Mutating a minibinder against an aphid SUMO-like domain

We start with a 92-residue minibinder that lays one strand alongside a strand of its target, the Rad60/SUMO-like domain-containing protein from Aphis gossypii. All the structures here are computed, and every gain, loss or neutral effect is an estimate rather than a measurement.

Target sequence: MTEDKGEDATEYMNLKILGHDNSVTPFKIKKHALLIKCLKTYFKIIGLDRVSVIFSFDGHRIIKTDTPSSLEMKEGDVIEVFLRQIGG

Starting binder: SIAEEFIDKVAEELEKMGNIEDKIIGASERPSPSEPGVLEITLVIIVEFRDKENEEVKKEFALQFSFLAKDYEKAYEKFLKFLEKVKKEVPQ

Predicted structure:
């Protein structure tokens, strides 16, 4: 049902975050929204605070200017999370 | 998944509101820590509205809660009550 997407509807898409523990967290966000907003929401959902992590899509680290559109992400694409080791 | 279905229903209802600048909806599923064999869903909604008279002014609302999958309809009613509160604070 895409014939009349209209009014307030900016194109939204579904993404998934694959956690370092292999958990999967689905999100719905705008294609032009900054992915860092999605990542911040992810931390709220799983309860991780002050954990140093790296978010990656298709082998590339996600930076603060990336959006689903800028990375040419498609419906259902997966962002991977890796723990960043902190030296002692 | 139940989380994905709930996200879709919430998003559909939110689209009926005007002046939305942005919205992000995420949810996860996990085995309930309190009821064996039951899934627990944690939902986070962050929605931002533009002020009608000054588009540089924005109001943000957030809803975060967990619910058991078997309480799906009650969880949705909780979301609707959240929307009623938002509508009182965001002029049409």
């Amino acid at each position: 049902m895409t014939e009349d997407k209209g009014e307030d509807a900016t194109e939204y898409m579904n993404l998934k975050i694959l956690g370092h523990d292999n958990s999967v967290t689905p999100f719905k966000i705008k294609k032009h929204a900054l992915l860092i907003k999605c990542l911040k929401t992810y931390f709220k959902i799983i309860g991780l605070d002050r954990v140093s992590v790296i978010f990656s899509f298709d082998g590339h680290r996600i930076i603060k200017t990336d959006t689903p559109s800028s990375l040419e992400m498609k419906e259902g694409d997966v962002i991977e999370v890796f723990l960043r080791q902190i030296g002692g | 998944s139940i989380a994905e279905e709930f996200i879709d229903k919430v998003a559909e209802e939110l689209e009926k509101m005007g002046n939305i600048e942005d919205k992000i909806i995420g949810a996860s599923e996990r085995p309930s820590p309190s009821e064996p064999g039951v899934l627990e869903i944690t939902l986070v909604i962050i929605v931002e509205f533009r002020d009608k008279e000054n588009e540089e002014v924005k109001k943000e609302f957030a809803l975060q809660f967990s619910f058991l999958a078997k309480d799906y309809e009650k969880a949705y009613e909780k979301f609707l009550k959240f929307l009623e509160k938002v509508k009182k604070e965001v002029p049409q």

In the binder's first strand, Ile25 and Ala27 form backbone hydrogen bonds with target Lys28 and Pro26. On one side of this pairing, the binder's first helix covers those same target residues, with Glu4 and Asp8 forming salt bridges to target Lys16 and Lys28. On the other, its second strand rests against the target helix bearing Thr41, Lys44 and Ile45. This design is our first baseline, the best so far, on which each variant is built and against which it is judged.

1. We begin with Ile41Val/Val44Ile in the binder's second strand. Ile41 has no consistent target contact, while Val44 rests on target Thr41, Lys44 and Ile45. Predicted affinity decreases sharply, and no reliable bound structure emerges. Extra bulk against the target helix may contribute, but the two mutations cannot be separated here.

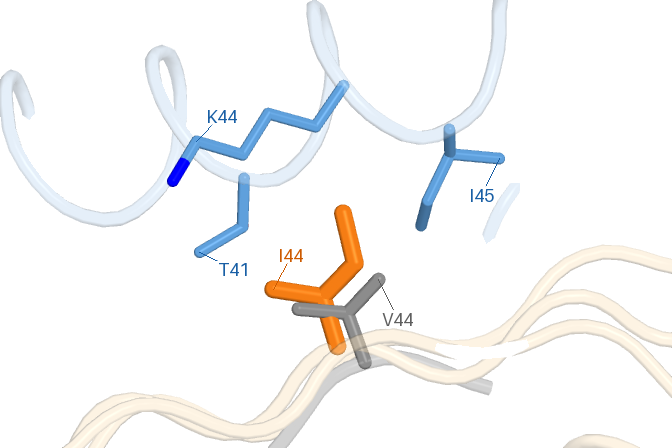
Val44Ile near target Thr41, Lys44 and Ile45, with the old side chain gray, the new one orange and target residues blue. Each close-up shows one of several predicted models, with close polar atoms joined by dashes; only those that persist from model to model count as bonds in the text.

2. Ile24Phe/Thr42Phe puts an aromatic ring on each of the binder's first two strands. Ile24 nestles against target Ile29, Lys37 and Thr41, and Thr42 touches target Ile45. This variant is expected to be a much weaker binder, and it cannot be placed with confidence. One or both rings may be too large for the available space.

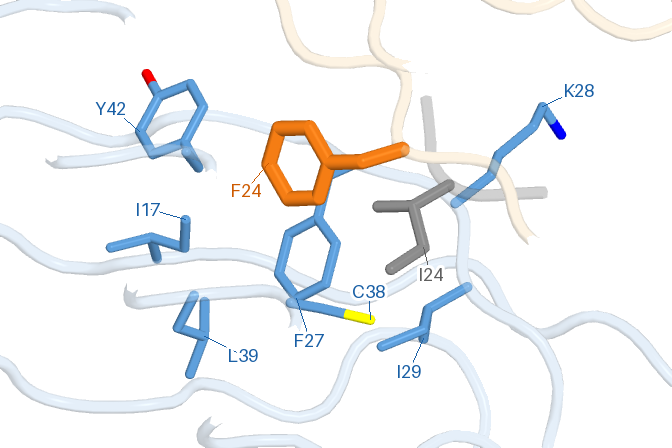
Ile24Phe with target Ile17, Phe27, Lys28, Ile29, Cys38, Leu39 and Tyr42.

3. Lys23Ala shortens a first-strand side chain that lies against target Tyr12. The mutation is predicted to stabilize the complex, and it enters the baseline. Ala23 keeps the Tyr12 contact, touches target Lys30 and forms a backbone hydrogen bond with it. Binder Glu15 now reaches Tyr12, and binder Ile24 reaches target Cys38. Removing a long, positive side chain beside Lys30 probably lets the strands close together.

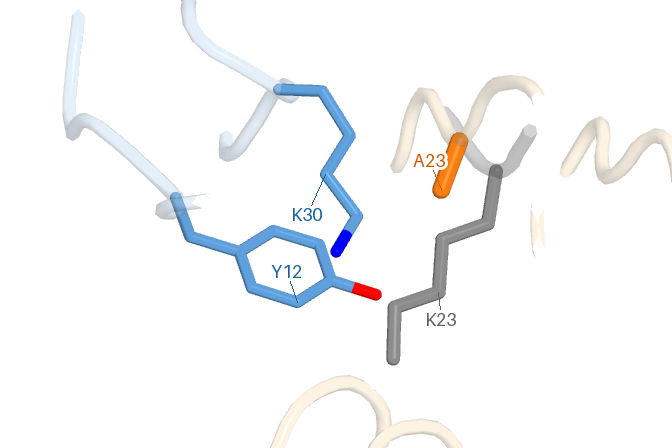
Lys23Ala with target Tyr12 and Lys30.

4. Next comes Glu21Asn/Glu48Asp. In the baseline, binder Glu21 has a backbone hydrogen bond to target His32, and binder Glu48 only grazes target Lys37. Predicted affinity decreases. Asp48 forms a salt bridge with Lys37, and binder Glu15 forms one with target Lys30, but Asn21 has no lasting contact. Losing the hold on the His32 loop may outweigh the new bridges, though neither mutation is tested alone.

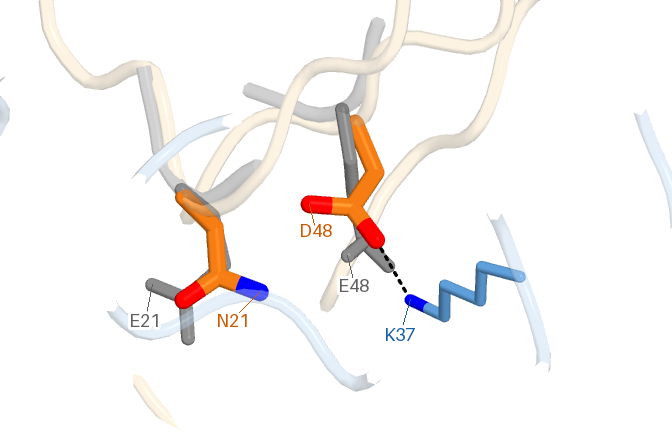
Glu21Asn/Glu48Asp with target Lys37.

5. Glu15Asp/Asp22Gln alters two acidic binder residues. Glu15, in the first helix, touches target Tyr12, while Asp22, in the first strand, touches target Ala33 and pairs with Lys37. Predicted affinity is essentially unchanged, so the baseline stays. Asp15 adds a salt bridge to target Lys30, and Gln22 hydrogen-bonds to the backbone of target Leu34. Binder Glu60 takes over the bridge to Lys37, while binder Glu4 loses its bridge to target Lys16. The gains and losses seem to cancel.

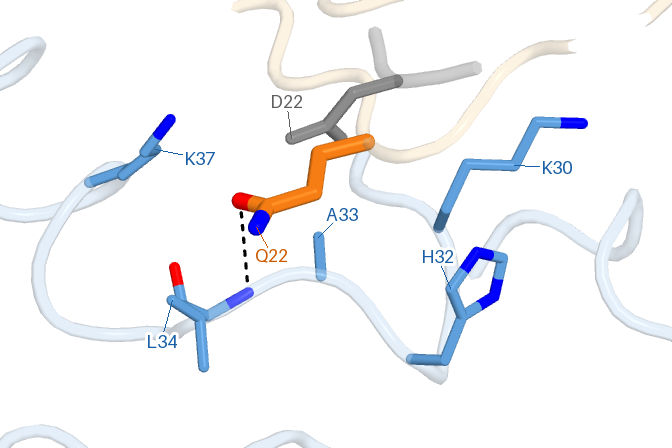
Asp22Gln with target Lys30, His32, Ala33, Leu34 and Lys37.

6. Ile46Asn replaces a second-strand residue that just brushes target Thr41. This is expected to enhance affinity, and we carry it forward alongside Ala23. Asn46 forms a hydrogen bond with Thr41. An amide can partner the threonine hydroxyl as a hydrocarbon cannot, which plausibly explains the gain.

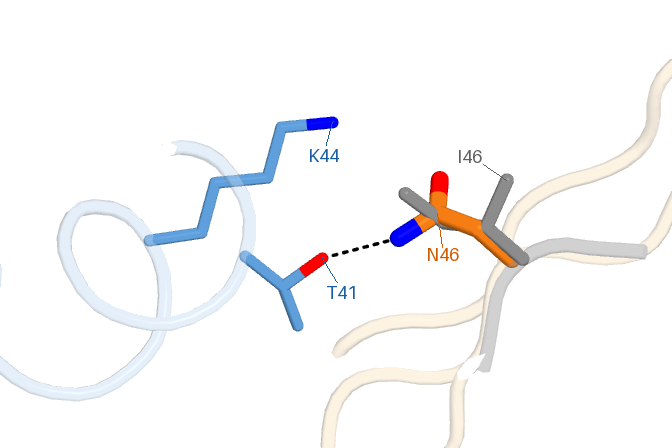
Ile46Asn with target Thr41 and Lys44.

7. Ile25Leu changes a binder residue whose backbone pairs with target Lys28. The result is expected to be a weaker binder. Leu25 keeps the hydrogen bond and even adds packing against Lys28, so the contacts do not explain the loss. Perhaps the strand prefers isoleucine, whose branch near the backbone favors an extended conformation.

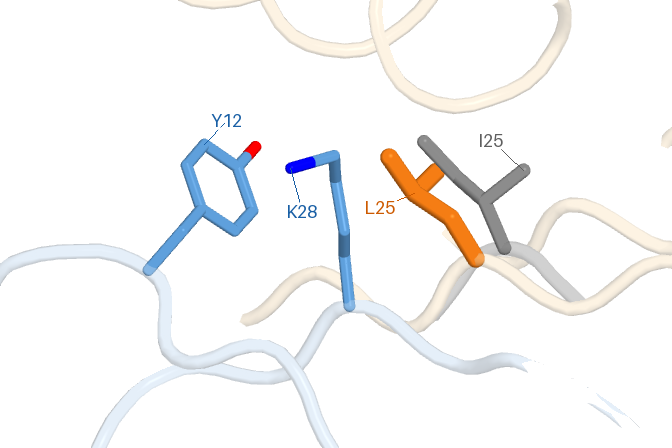
Ile25Leu with target Tyr12 and Lys28.

8. Glu4Arg reverses a charge in the binder's first helix, where Glu4 pairs with target Lys16 and leans on Pro26. The swap is predicted to destabilize the complex. Arg4 only skims target Asn14 and Lys16. The likely cost is losing both original contacts while placing a positive charge near a lysine.

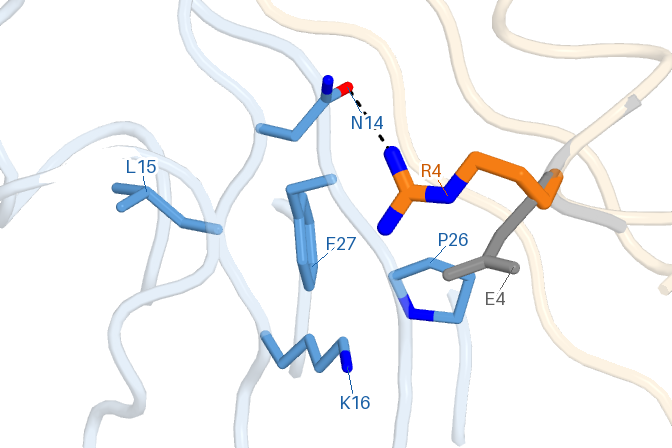
Glu4Arg with target Asn14, Leu15, Lys16, Pro26 and Phe27.

9. Glu4Gly removes that same side chain, the partner of target Lys16 and Pro26. Predicted affinity decreases. Gly4 hardly meets Pro26, and new contacts farther along the binder helix do not compensate. So charge repulsion is probably not the whole story at this position, and glycine may also loosen the helix.

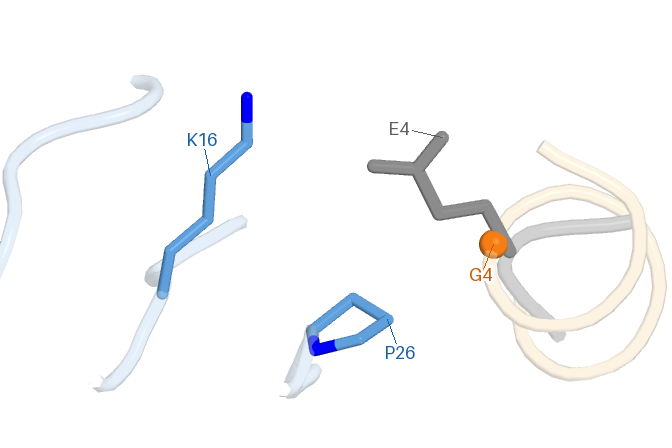
Glu4Gly with target Lys16 and Pro26.

10. Now Val44Ile appears alone, enlarging the binder residue that sits on target Thr41, Lys44 and Ile45. It is expected to reduce affinity. Ile44 touches the same residues, so the extra carbon finds no new partner and may simply crowd the target helix.

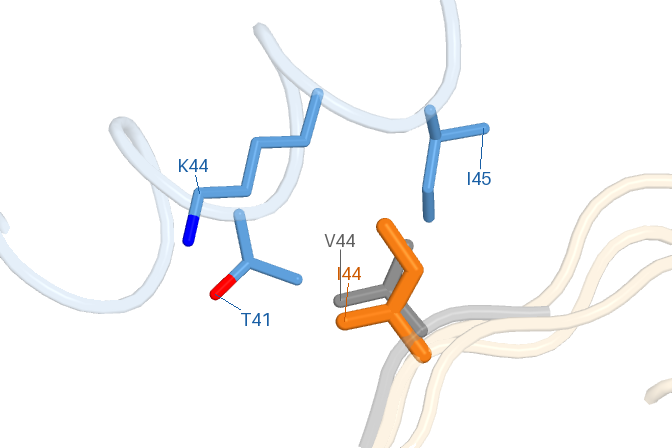
Val44Ile with target Thr41, Lys44 and Ile45.

11. Gln64Tyr takes us to the binder's third strand, where Gln64 makes glancing contact with target Lys44. Predicted affinity holds about level, and we keep the glutamine. The tyrosine does lie against Lys44, but this added packing apparently contributes little.

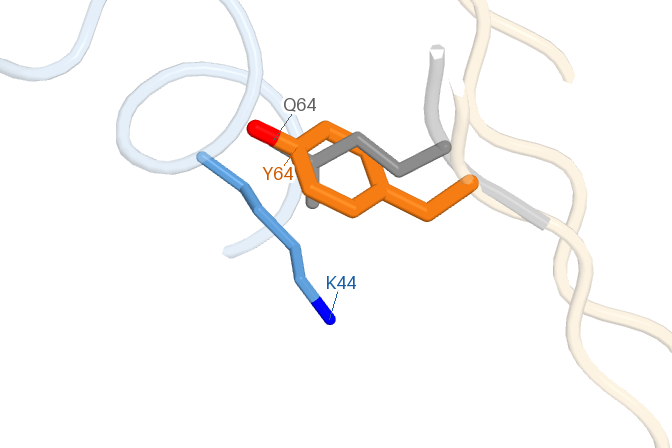
Gln64Tyr with target Lys44.

12. Ile7Leu reshapes a side chain in the binder's first helix that covers target Pro26 and Lys28. The variant is expected to be a far weaker binder. Leu7 retains both contacts, which leaves so large a loss unexplained. The exact shape of this side chain may matter, either against the target or within the binder.

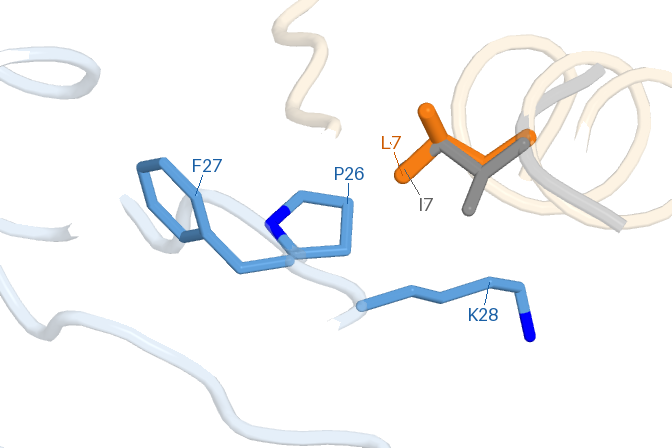
Ile7Leu with target Pro26, Phe27 and Lys28.

13. Ala23Arg returns to the first-strand position that rests on target Tyr12. Predicted affinity decreases steeply, and the model finds no convincing placement. Both lysine and arginine fare worse than alanine here, suggesting that length, positive charge or both are unwelcome beside target Lys30.

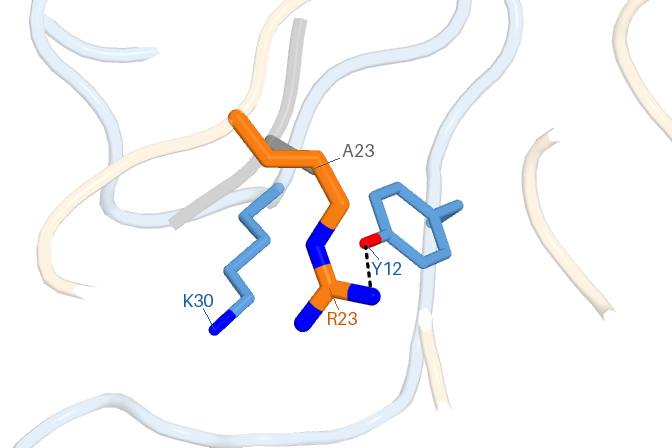
Ala23Arg with target Tyr12 and Lys30.

14. Glu4Tyr offers a ring in place of the binder acid that contacts target Lys16 and Pro26. This is expected to reduce affinity. Tyr4 lies against both residues but cannot form a salt bridge. All three replacements remove the negative charge, so that charge probably helps in this baseline.

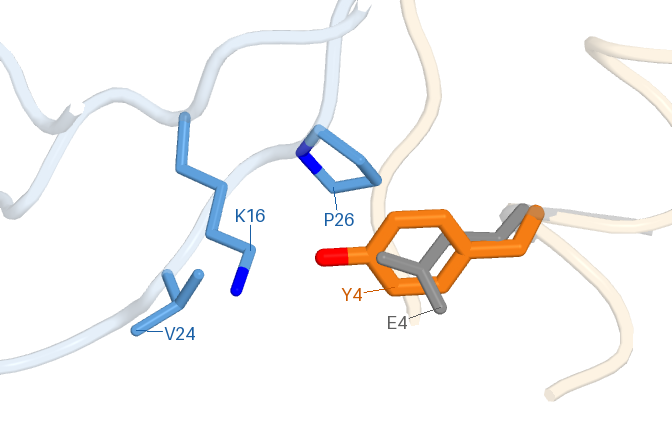
Glu4Tyr with target Lys16, Val24 and Pro26.

15. Ile7Lys/Ala11Met changes neighboring turns of the binder's first helix. Ile7 touches target Pro26 and Lys28, and Ala11 also touches Lys28. The pair is predicted to destabilize the complex severely, leaving no trustworthy bound structure. A positive charge near Lys28, added bulk at position 11 or both could be responsible.

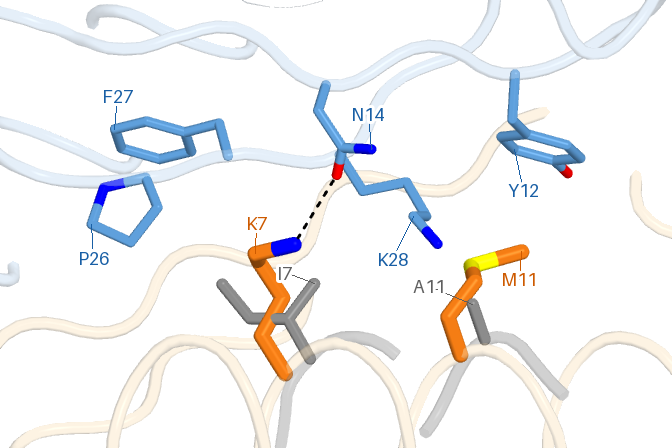
Ile7Lys/Ala11Met with target Tyr12, Asn14, Pro26, Phe27 and Lys28.

16. Val44Gly/Ile45Val trims two adjacent residues of the binder's second strand. Val44 rests on target Thr41, Lys44 and Ile45, while the binder's own Ile45 has no persistent target contact. Predicted affinity increases greatly, and both mutations join the baseline. The new residues only lightly touch the target helix. Elsewhere, binder Ile24 reaches target Phe27, and binder Glu15 gains a hydrogen bond to target Tyr12 and a salt bridge to Lys30, although the Glu4 bridge to target Lys16 disappears. Less bulk may let the whole binder settle differently, but neither mutation can take the credit alone.

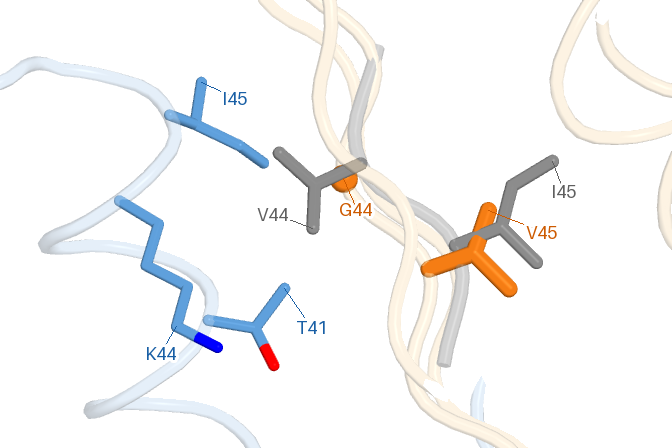
Val44Gly/Ile45Val with target Thr41, Lys44 and Ile45.

The best design overall is therefore Lys23Ala/Val44Gly/Ile45Val/Ile46Asn. It has a confidently modelled interface and is expected to be a much stronger binder than the starting design.

Final binder: SIAEEFIDKVAEELEKMGNIEDAIIGASERPSPSEPGVLEITLGVNVEFRDKENEEVKKEFALQFSFLAKDYEKAYEKFLKFLEKVKKEVPQ

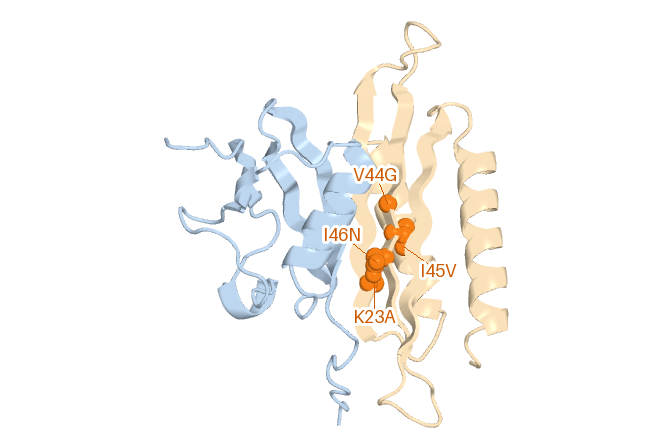
The whole final complex, with the target pale blue, the binder pale orange and the side chains that differ from the start as orange spheres.

So what does this target want? The predictions favor strand pairing, with binder positions 23, 25 and 27 hydrogen-bonded to the backbone of target Lys30, Lys28 and Pro26. They prefer a small residue at 23 and isoleucine at 25. They retain Ile24, tucked between the target's strand and helix, and prefer isoleucine at 7, over target Pro26 and Lys28.

Around this core, binder Asp8, Glu15 and Glu48 pair with target Lys28, Lys30 and Lys37 in the final model. Facing the target helix, the predictions favor Gly44 and Val45 together, along with a polar asparagine at 46. Glutamate at 4 also outperforms its replacements, although neither its salt bridge nor the Asn46 hydrogen bond persists in the final model.

The predictions argue against positive side chains at binder positions 4 and 23, extra bulk at 44, leucine at 7 or 25, and the paired phenylalanines at 24 and 42. Against this target, they favor a snug fit with compact side chains, and extra contacts alone are no guarantee of a gain.